# A nanobody against a bacterial DUF3253 protein

A tryptophan, the only one in its chain, sits in a helical part of the site studied here, with methionines and charged residues nearby. It belongs to the target, a DUF3253 domain-containing protein from Pseudomonadota.

Target sequence: MSQESEGHAPETIEQAILDLLTRREPGRTVSPMDVARALGSDHPDDWGPLMQPVRRAAVKLMKEGRLVITRKGRPVDPDDFRGVYRLSLPSDASPDDQGAGNSASV

Starting nanobody: EVKLVESGGGLVQPGGSLRLSCAASGFTFSDSAHGWYRQTPGKQRDLVADIEPEGETKYGDSVKGRFTISRDNTKNTVYLQMNSLKPEDTAVYYCAAFELDIPVITYWGQGTQVTVSS

Backbone model:
């Protein structure tokens, strides 16, 4: 497996993730499939291989504090998670005046 | 063994409706994404609709508002309800299943013909 064999540098993938997160309505999440389709196409031969490098980029960005990976609305351990996941901005995951995102309080 | 079996295709008049079904087996259906793609001679398969494991959907621009994808996890079946059919919807429709682990594995059905004609 190669993260770069799909013609995308890791920074390009990271920017695609951040662009989609920025353009979503506040409090909404982004699926990794949406990122992969934006980088490739709607055809699964194009987006399917991109799912692994998207996951790697998402993990890196979460460790840098730039996004949160969630499952069922809860942040994951970026070193130990499996299954279907979503992406959100850290501001949506932290307590604030509105209580939006995956926080139960505000 | 993974199997995807499409049904429900056929001949229909413009403005009519069809419901396609795709029965899936051989993988964990509730963890997979699914889609319907269509192909006309000489072209690649185009996205008609897909549905993620949690239910979020995406549609091709030409079918938005007319087609609805859905899934029934108790029957391991994906559906495509096609309303207001037009002659340009004529194609072979393929069911796809996507195991979303790493790597993603894509399975295709054999296809079912949909013909919209007077």
């Amino acid at each position: 497996m190669s993260q770069e064999s799909e013609g995308h540098a890791p920074e390009t993938i990271e920017q695609a993730i951040l662009d989609l997160l920025t353009r979503r309505e506040p409090g909404r999440t982004v699926s990794p499939m949406d990122v992969a389709r934006a980088l490739g196409s709607d055809h699964p031969d194009d987006w399917g291989p991109l799912m692994q490098p998207v996951r790697r980029a998402a993990v890196k960005l979460m460790k840098e504090g730039r996004l949160v990976i969630t499952r069922k609305g809860r942040p994951v351990d970026p070193d130990d998670f499996r299954g279907v996941y979503r992406l959100s901005l850290p501001s949506d995951a932290s307590p604030d005046d509105q209580g939006a995102g995956n926080s139960a309080s505000v | 063994e993974v199997k995807l079996v499409e049904s429900g295709g056929g001949l229909v008049q413009p403005g009519g409706s069809l419901r396609l079904s795709c029965a899936a087996s051989g993988f964990t259906f509730s963890d997979s994404a699914h889609g319907w793609y269509r192909q006309t001679p000489g072209k690649q398969r185009d996205l008609v609709a897909d549905i993620e494991p949690e239910g979020e959907t995406k549609y091709g621009d030409s079918v938005k508002g007319r087609f609805t994808i859905s899934r029934d996890n108790t029957k391991n079946t994906v559906y495509l309800q096609m309303n207001s059919l037009k002659p340009e919807d004529t194609a072979v429709y393929y069911c796809a299943a996507f195991e979303l682990d790493i790597p993603v594995i894509t399975y295709w059905g054999q296809g079912t013909q949909v013909t919209v004609s007077s």

All structures were computed, and each outcome reflects how a structure prediction model rated the interface, with nothing measured. Each step made a mutation in the incumbent, the best design so far. Residues are numbered sequentially along each chain, not by an antibody scheme.

## Step 1: F98D

Phe98, in the binder's CDR3, lay against the target's Pro44 and Trp47. Its replacement by aspartate was predicted to impair binding and was dropped. Asp98 still reached Trp47 but lost Pro44, suggesting that a small, charged group was a poor substitute for a broad aromatic face against these rings.

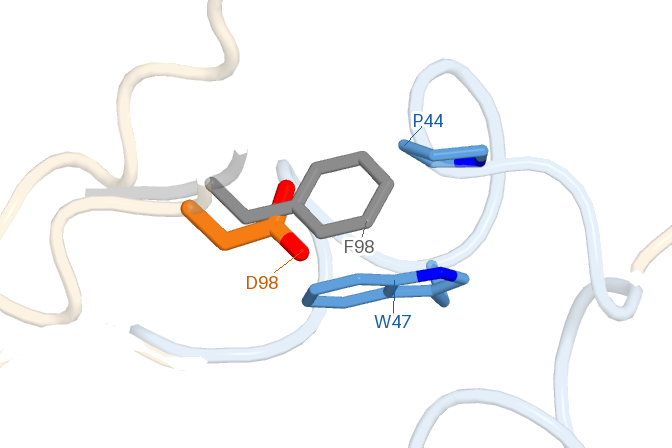
F98D, with the old side chain in gray, the new one in orange, and target Pro44 and Trp47 in blue. Dashes in these pictures mark polar contacts in a single prediction; the text follows the consensus of the predictions, so the two can differ.

## Step 2: V104E

Glutamate replaced CDR3's Val104, which nestled against target Trp47, Gly48 and Met51. Predicted affinity was far lower, so valine stayed. Glu104 kept only Met51, and binder Glu52 drew away from target Met33. This largely nonpolar patch probably offered a carboxylate little in return for shedding water.

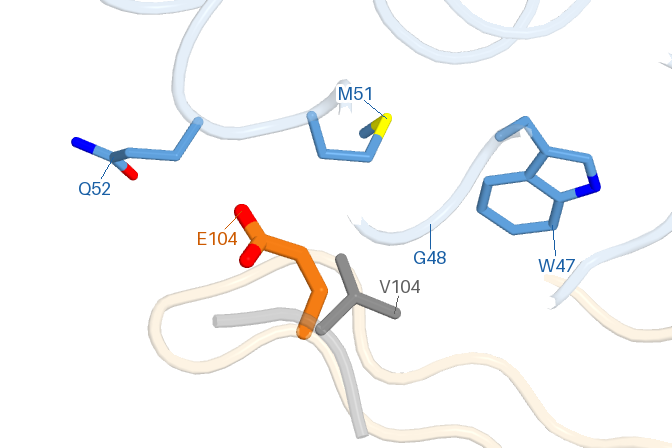
V104E beside target Trp47, Gly48, Met51 and Gln52.

## Step 3: V104A

The same valine, set against Trp47, Gly48 and Met51, was next shortened to alanine. The calculation disfavored the mutation, and it was discarded. Ala104 only grazed Met51, and binder Leu100 and Ile102 lost target Trp47 and Gln52, respectively. New contacts elsewhere, including a hydrogen bond from binder Gln44 to target His43, apparently could not offset the unfilled space.

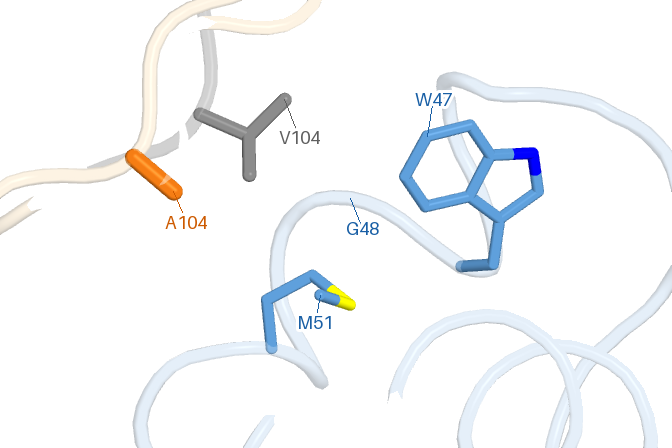
V104A with target Trp47, Gly48 and Met51.

## Step 4: A33Y

Ala33 in CDR1, which rested on the target's Met33, became tyrosine. The predicted effect was negative, leaving the incumbent in place. Tyr33 added contact with target Val84, but binder Glu52 lost both its hydrogen bond to target Ser31 and its contact with Met33. The ring may have crowded a useful neighbor.

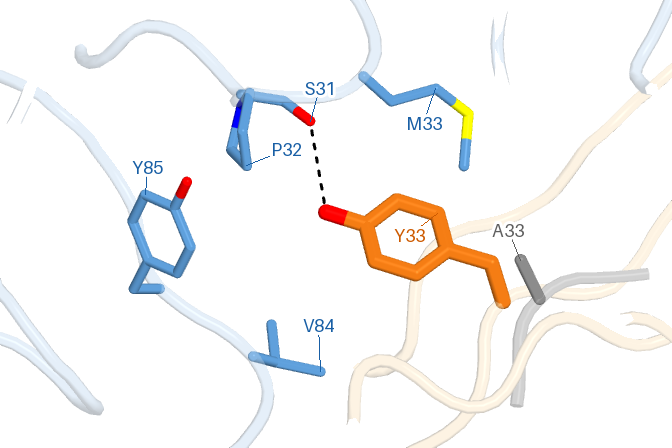
A33Y among target Ser31, Pro32, Met33, Val84 and Tyr85.

## Step 5: I102D

CDR3's Ile102 leaned on target Gln52. Aspartate here was predicted to be harmful and was not retained. Asp102 kept the contact and added a hydrogen bond to Gln52, while binder Leu100 lost target Met33. The new bond probably did not repay the loss of nonpolar bulk and the cost of partly burying a charge.

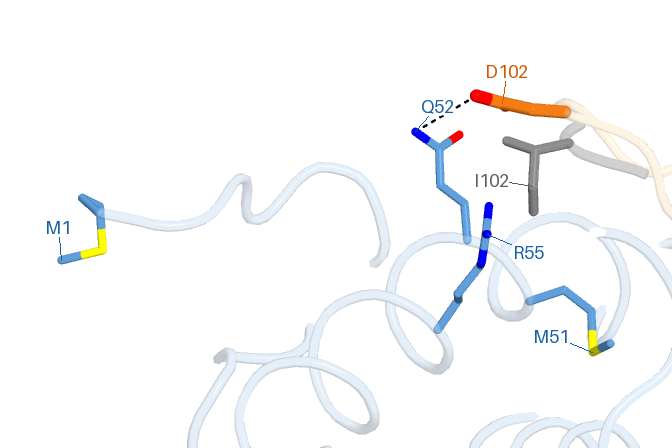
I102D near target Met51, Gln52 and Arg55.

## Step 6: E56D

Glu56 in CDR2 formed a salt bridge with target Arg86 but also lay near the like charge of target Asp34. Shortening it to aspartate was predicted to improve binding, and this variant became the incumbent. Asp56 preserved the bridge while standing clear of Asp34, which plausibly eased repulsion.

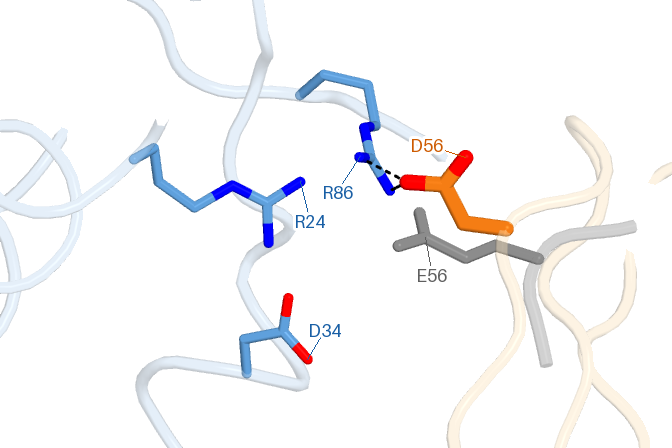
E56D with target Arg24, Asp34 and Arg86.

## Step 7: E54L

Leucine replaced CDR2's Glu54, which only brushed target Lys72 and Arg86. The calculation favored the mutation, and it was carried forward with E56D. Leu54 settled against target Val84 and Arg86, probably benefiting from their hydrocarbon surfaces. Binder Asp56 gained a salt bridge to target Arg28, though it approached Asp34 again. Meanwhile, binder Tyr37 lost its hydrogen bond to the backbone of target Asp42, and binder Leu100 parted from target Met33.

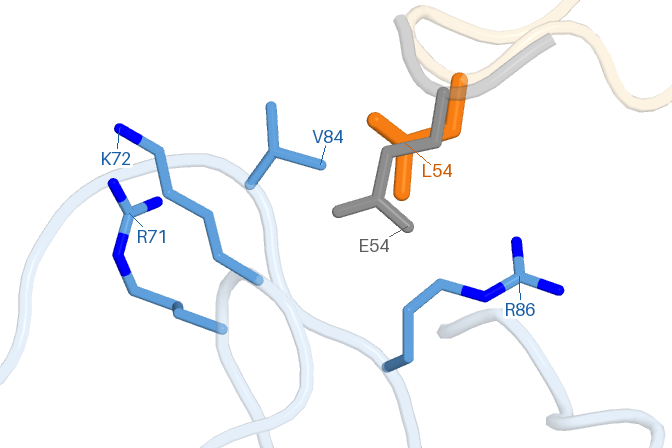
E54L beside target Arg71, Lys72, Val84 and Arg86.

## Step 8: A33Y

Binder Ala33, still touching target Met33, was changed to tyrosine again, now alongside Leu54 and Asp56. The predicted effect was strongly negative, and alanine remained. Tyr33 once more reached target Val84, while binder Glu52 lost its contact with Met33 and a salt bridge to target Arg37. In both backgrounds, the added bulk seemed to come at Glu52's expense.

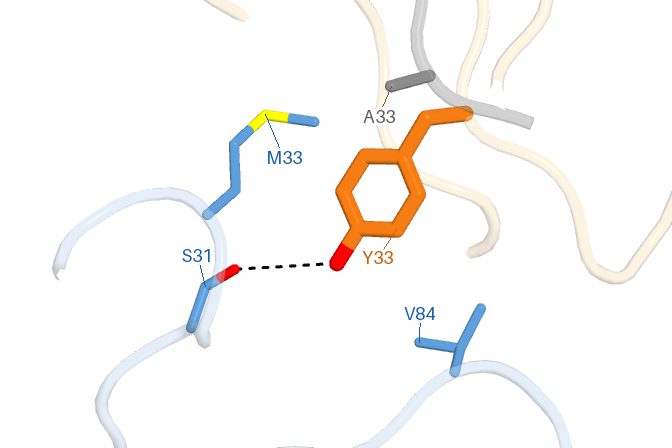
A33Y with target Ser31, Met33 and Val84.

## Step 9: D31S

Asp31 in CDR1 made only glancing contact with target Val84. Serine was predicted to be harmless but offered no clear gain, so the incumbent stood. Ser31 was equally peripheral, which may explain the tolerance. Binder Asp56 lost its bridge to target Arg28 without evident cost.

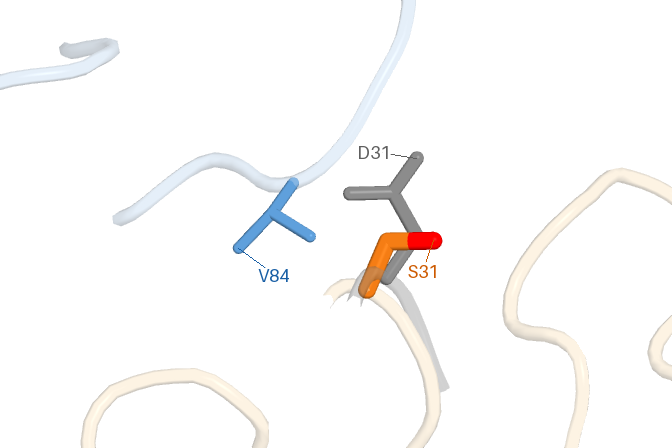
D31S near target Val84.

## Step 10: D50T

CDR2's Asp50, which touched target Met33 and formed a salt bridge with Arg37, was changed to threonine. Predicted affinity was higher, and D50T joined the incumbent. Thr50 stayed against Met33 and held Arg37 through a hydrogen bond. Binder Tyr37 regained the backbone of target Asp42 and binder Thr106 met target Pro44, although binder Glu52 and Asp56 lost bridges to Arg86 and Arg28, respectively. A compact side chain bearing both methyl and hydroxyl groups may have suited this partly nonpolar, partly charged spot.

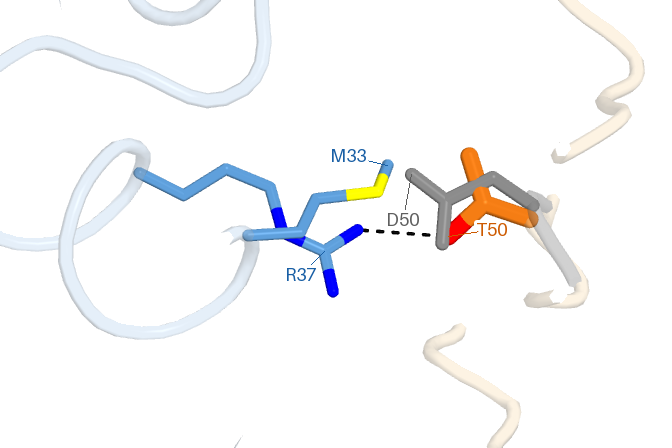
D50T with target Met33 and Arg37.

## Step 11: I102Y

Binder Ile102, by now against both Met51 and Gln52 of the target, became tyrosine. Predicted affinity was essentially unchanged, and isoleucine was kept. Tyr102 preserved those contacts and extended to target Arg55. Taken with I102D, this suggested that a bulky, uncharged residue sufficed and that extra reach added little.

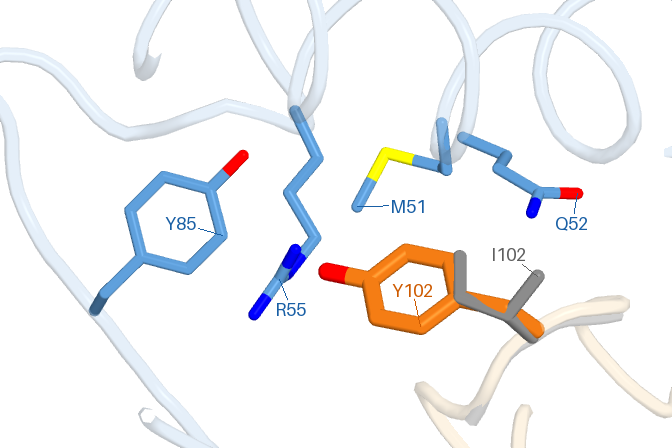
I102Y among target Met51, Gln52, Arg55 and Tyr85.

## Step 12: T50Q

Glutamine replaced binder Thr50, which contacted target Met33 and hydrogen-bonded to Arg37. The calculation strongly disfavored it, so threonine stayed. Gln50 made the same kinds of contact with the same partners, so these did not explain the result. The longer, more flexible side chain may have been harder to accommodate.

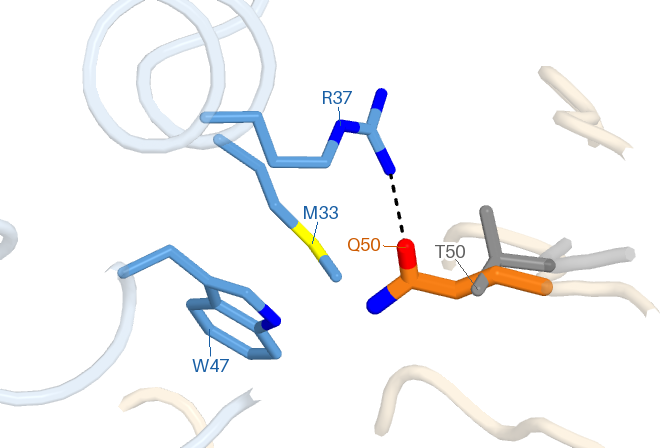
T50Q beside target Met33, Arg37 and Trp47.

## Step 13: A33R

The binder's Ala33, its methyl group against target Met33, was exchanged for arginine. This was predicted to impair binding severely and was rejected. The complex could not be modelled with confidence, leaving no reliable contacts to interpret. Together with the tyrosine results, the outcome pointed to limited room at this position.

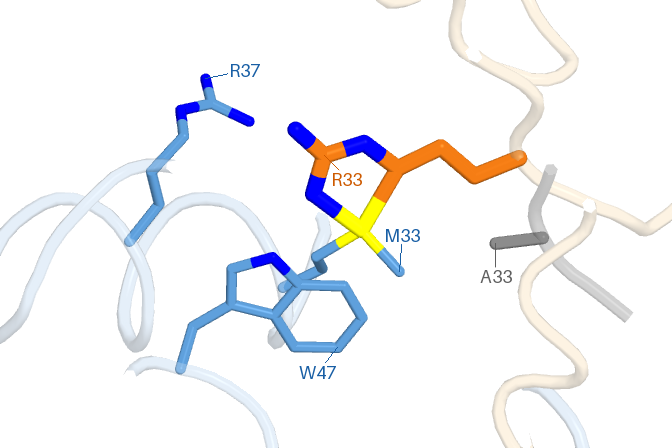
A33R with target Met33, Arg37 and Trp47.

## Step 14: V104T

Binder Val104, still against target Trp47, Gly48 and Met51, became threonine. The predicted effect was about neutral, and the incumbent was unchanged. Thr104 lost Met51 but kept Trp47 and Gly48, the contacts that glutamate and alanine had both forfeited. Threonine shares valine's size and branching, so shape appeared to matter more than strict hydrophobicity.

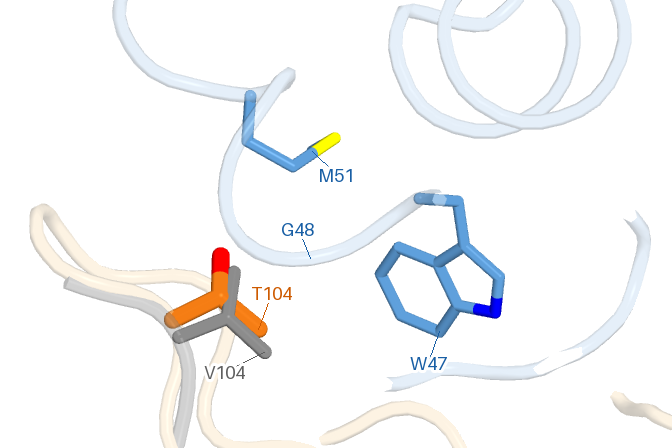
V104T alongside target Trp47, Gly48 and Met51.

## Step 15: P103W

Pro103 in CDR3 had no consistent contact with the target. With tryptophan in its place, predicted affinity was lower, and proline was retained. Trp103 merely skimmed target Gln52, while binder Ile102 traded its packing against that residue for a backbone hydrogen bond. Proline's rigidity may have helped position the loop.

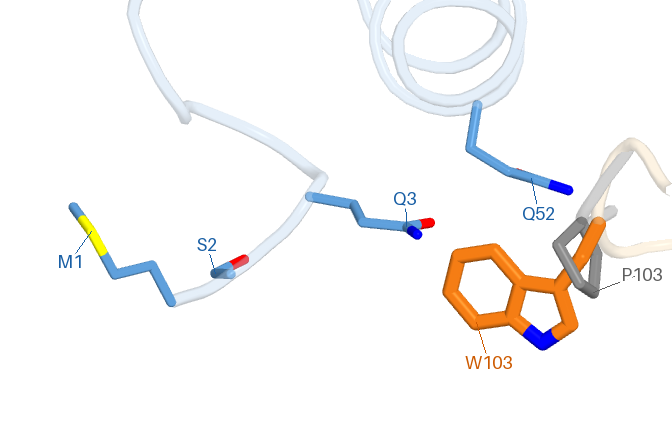
P103W near target Met1, Ser2, Gln3 and Gln52.

## Step 16: E52N

CDR2's Glu52 hydrogen-bonded to target Ser31, touched Met33 and bridged to Arg37, while lying near the like charge of Asp34. Mutation to asparagine was predicted to be very harmful and was not adopted. Asn52 made no lasting contact with the target. Shorter and neutral, it presumably gave up much more in attraction than it saved in repulsion.

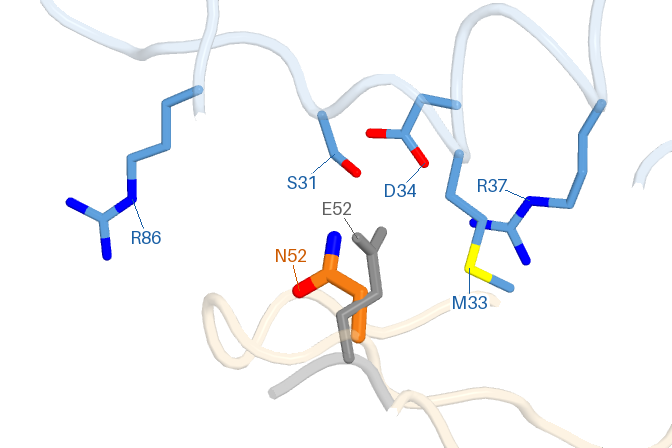
E52N among target Ser31, Met33, Asp34, Arg37 and Arg86.

## The resulting design

The best design carried D50T, E54L and E56D, all in CDR2. Its predicted affinity was far higher than that of the starting nanobody, and its interface was modelled with confidence.

Final sequence: EVKLVESGGGLVQPGGSLRLSCAASGFTFSDSAHGWYRQTPGKQRDLVATIEPLGDTKYGDSVKGRFTISRDNTKNTVYLQMNSLKPEDTAVYYCAAFELDIPVITYWGQGTQVTVSS

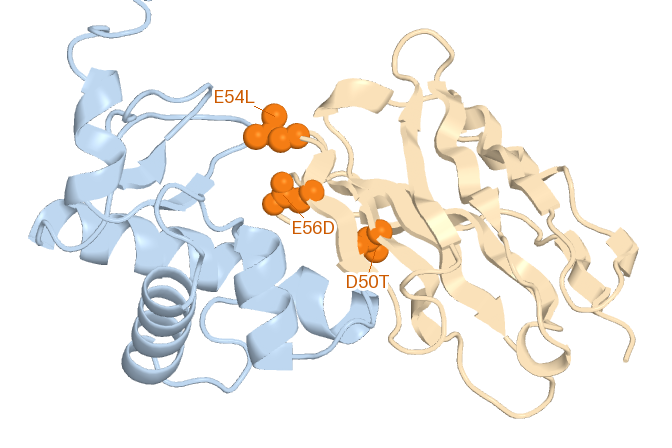
The whole final complex, with the target in pale blue, the binder in pale orange, and the side chains changed by D50T, E54L and E56D as orange spheres.

## What this target wants from a binder

Over the target's Pro44, Trp47, Gly48 and Met51, the predictions favored uncharged, well-fitting CDR3 side chains: an aromatic ring at 98, a bulky residue at 102, and valine or threonine at 104, with proline retained at 103. Framework Tyr37 and Trp108 also met Pro44, and binder Lys58 bridged to target Asp42, but these positions were not varied.

Around the target's Met33 and Arg37, the calculation preferred a small binder residue at 33, compact threonine at 50, and the reach and charge of glutamate at 52. Beside target Val84 and Arg86, it favored nonpolar leucine at 54 and a short acid at 56.

The predictions argued against acids at binder positions 98, 102 and 104, bulk at 33 or 103, glutamine at 50, and trimming Val104 to alanine or Glu52 to asparagine. An added contact was no guarantee of higher predicted affinity, particularly when a neighboring residue lost its own.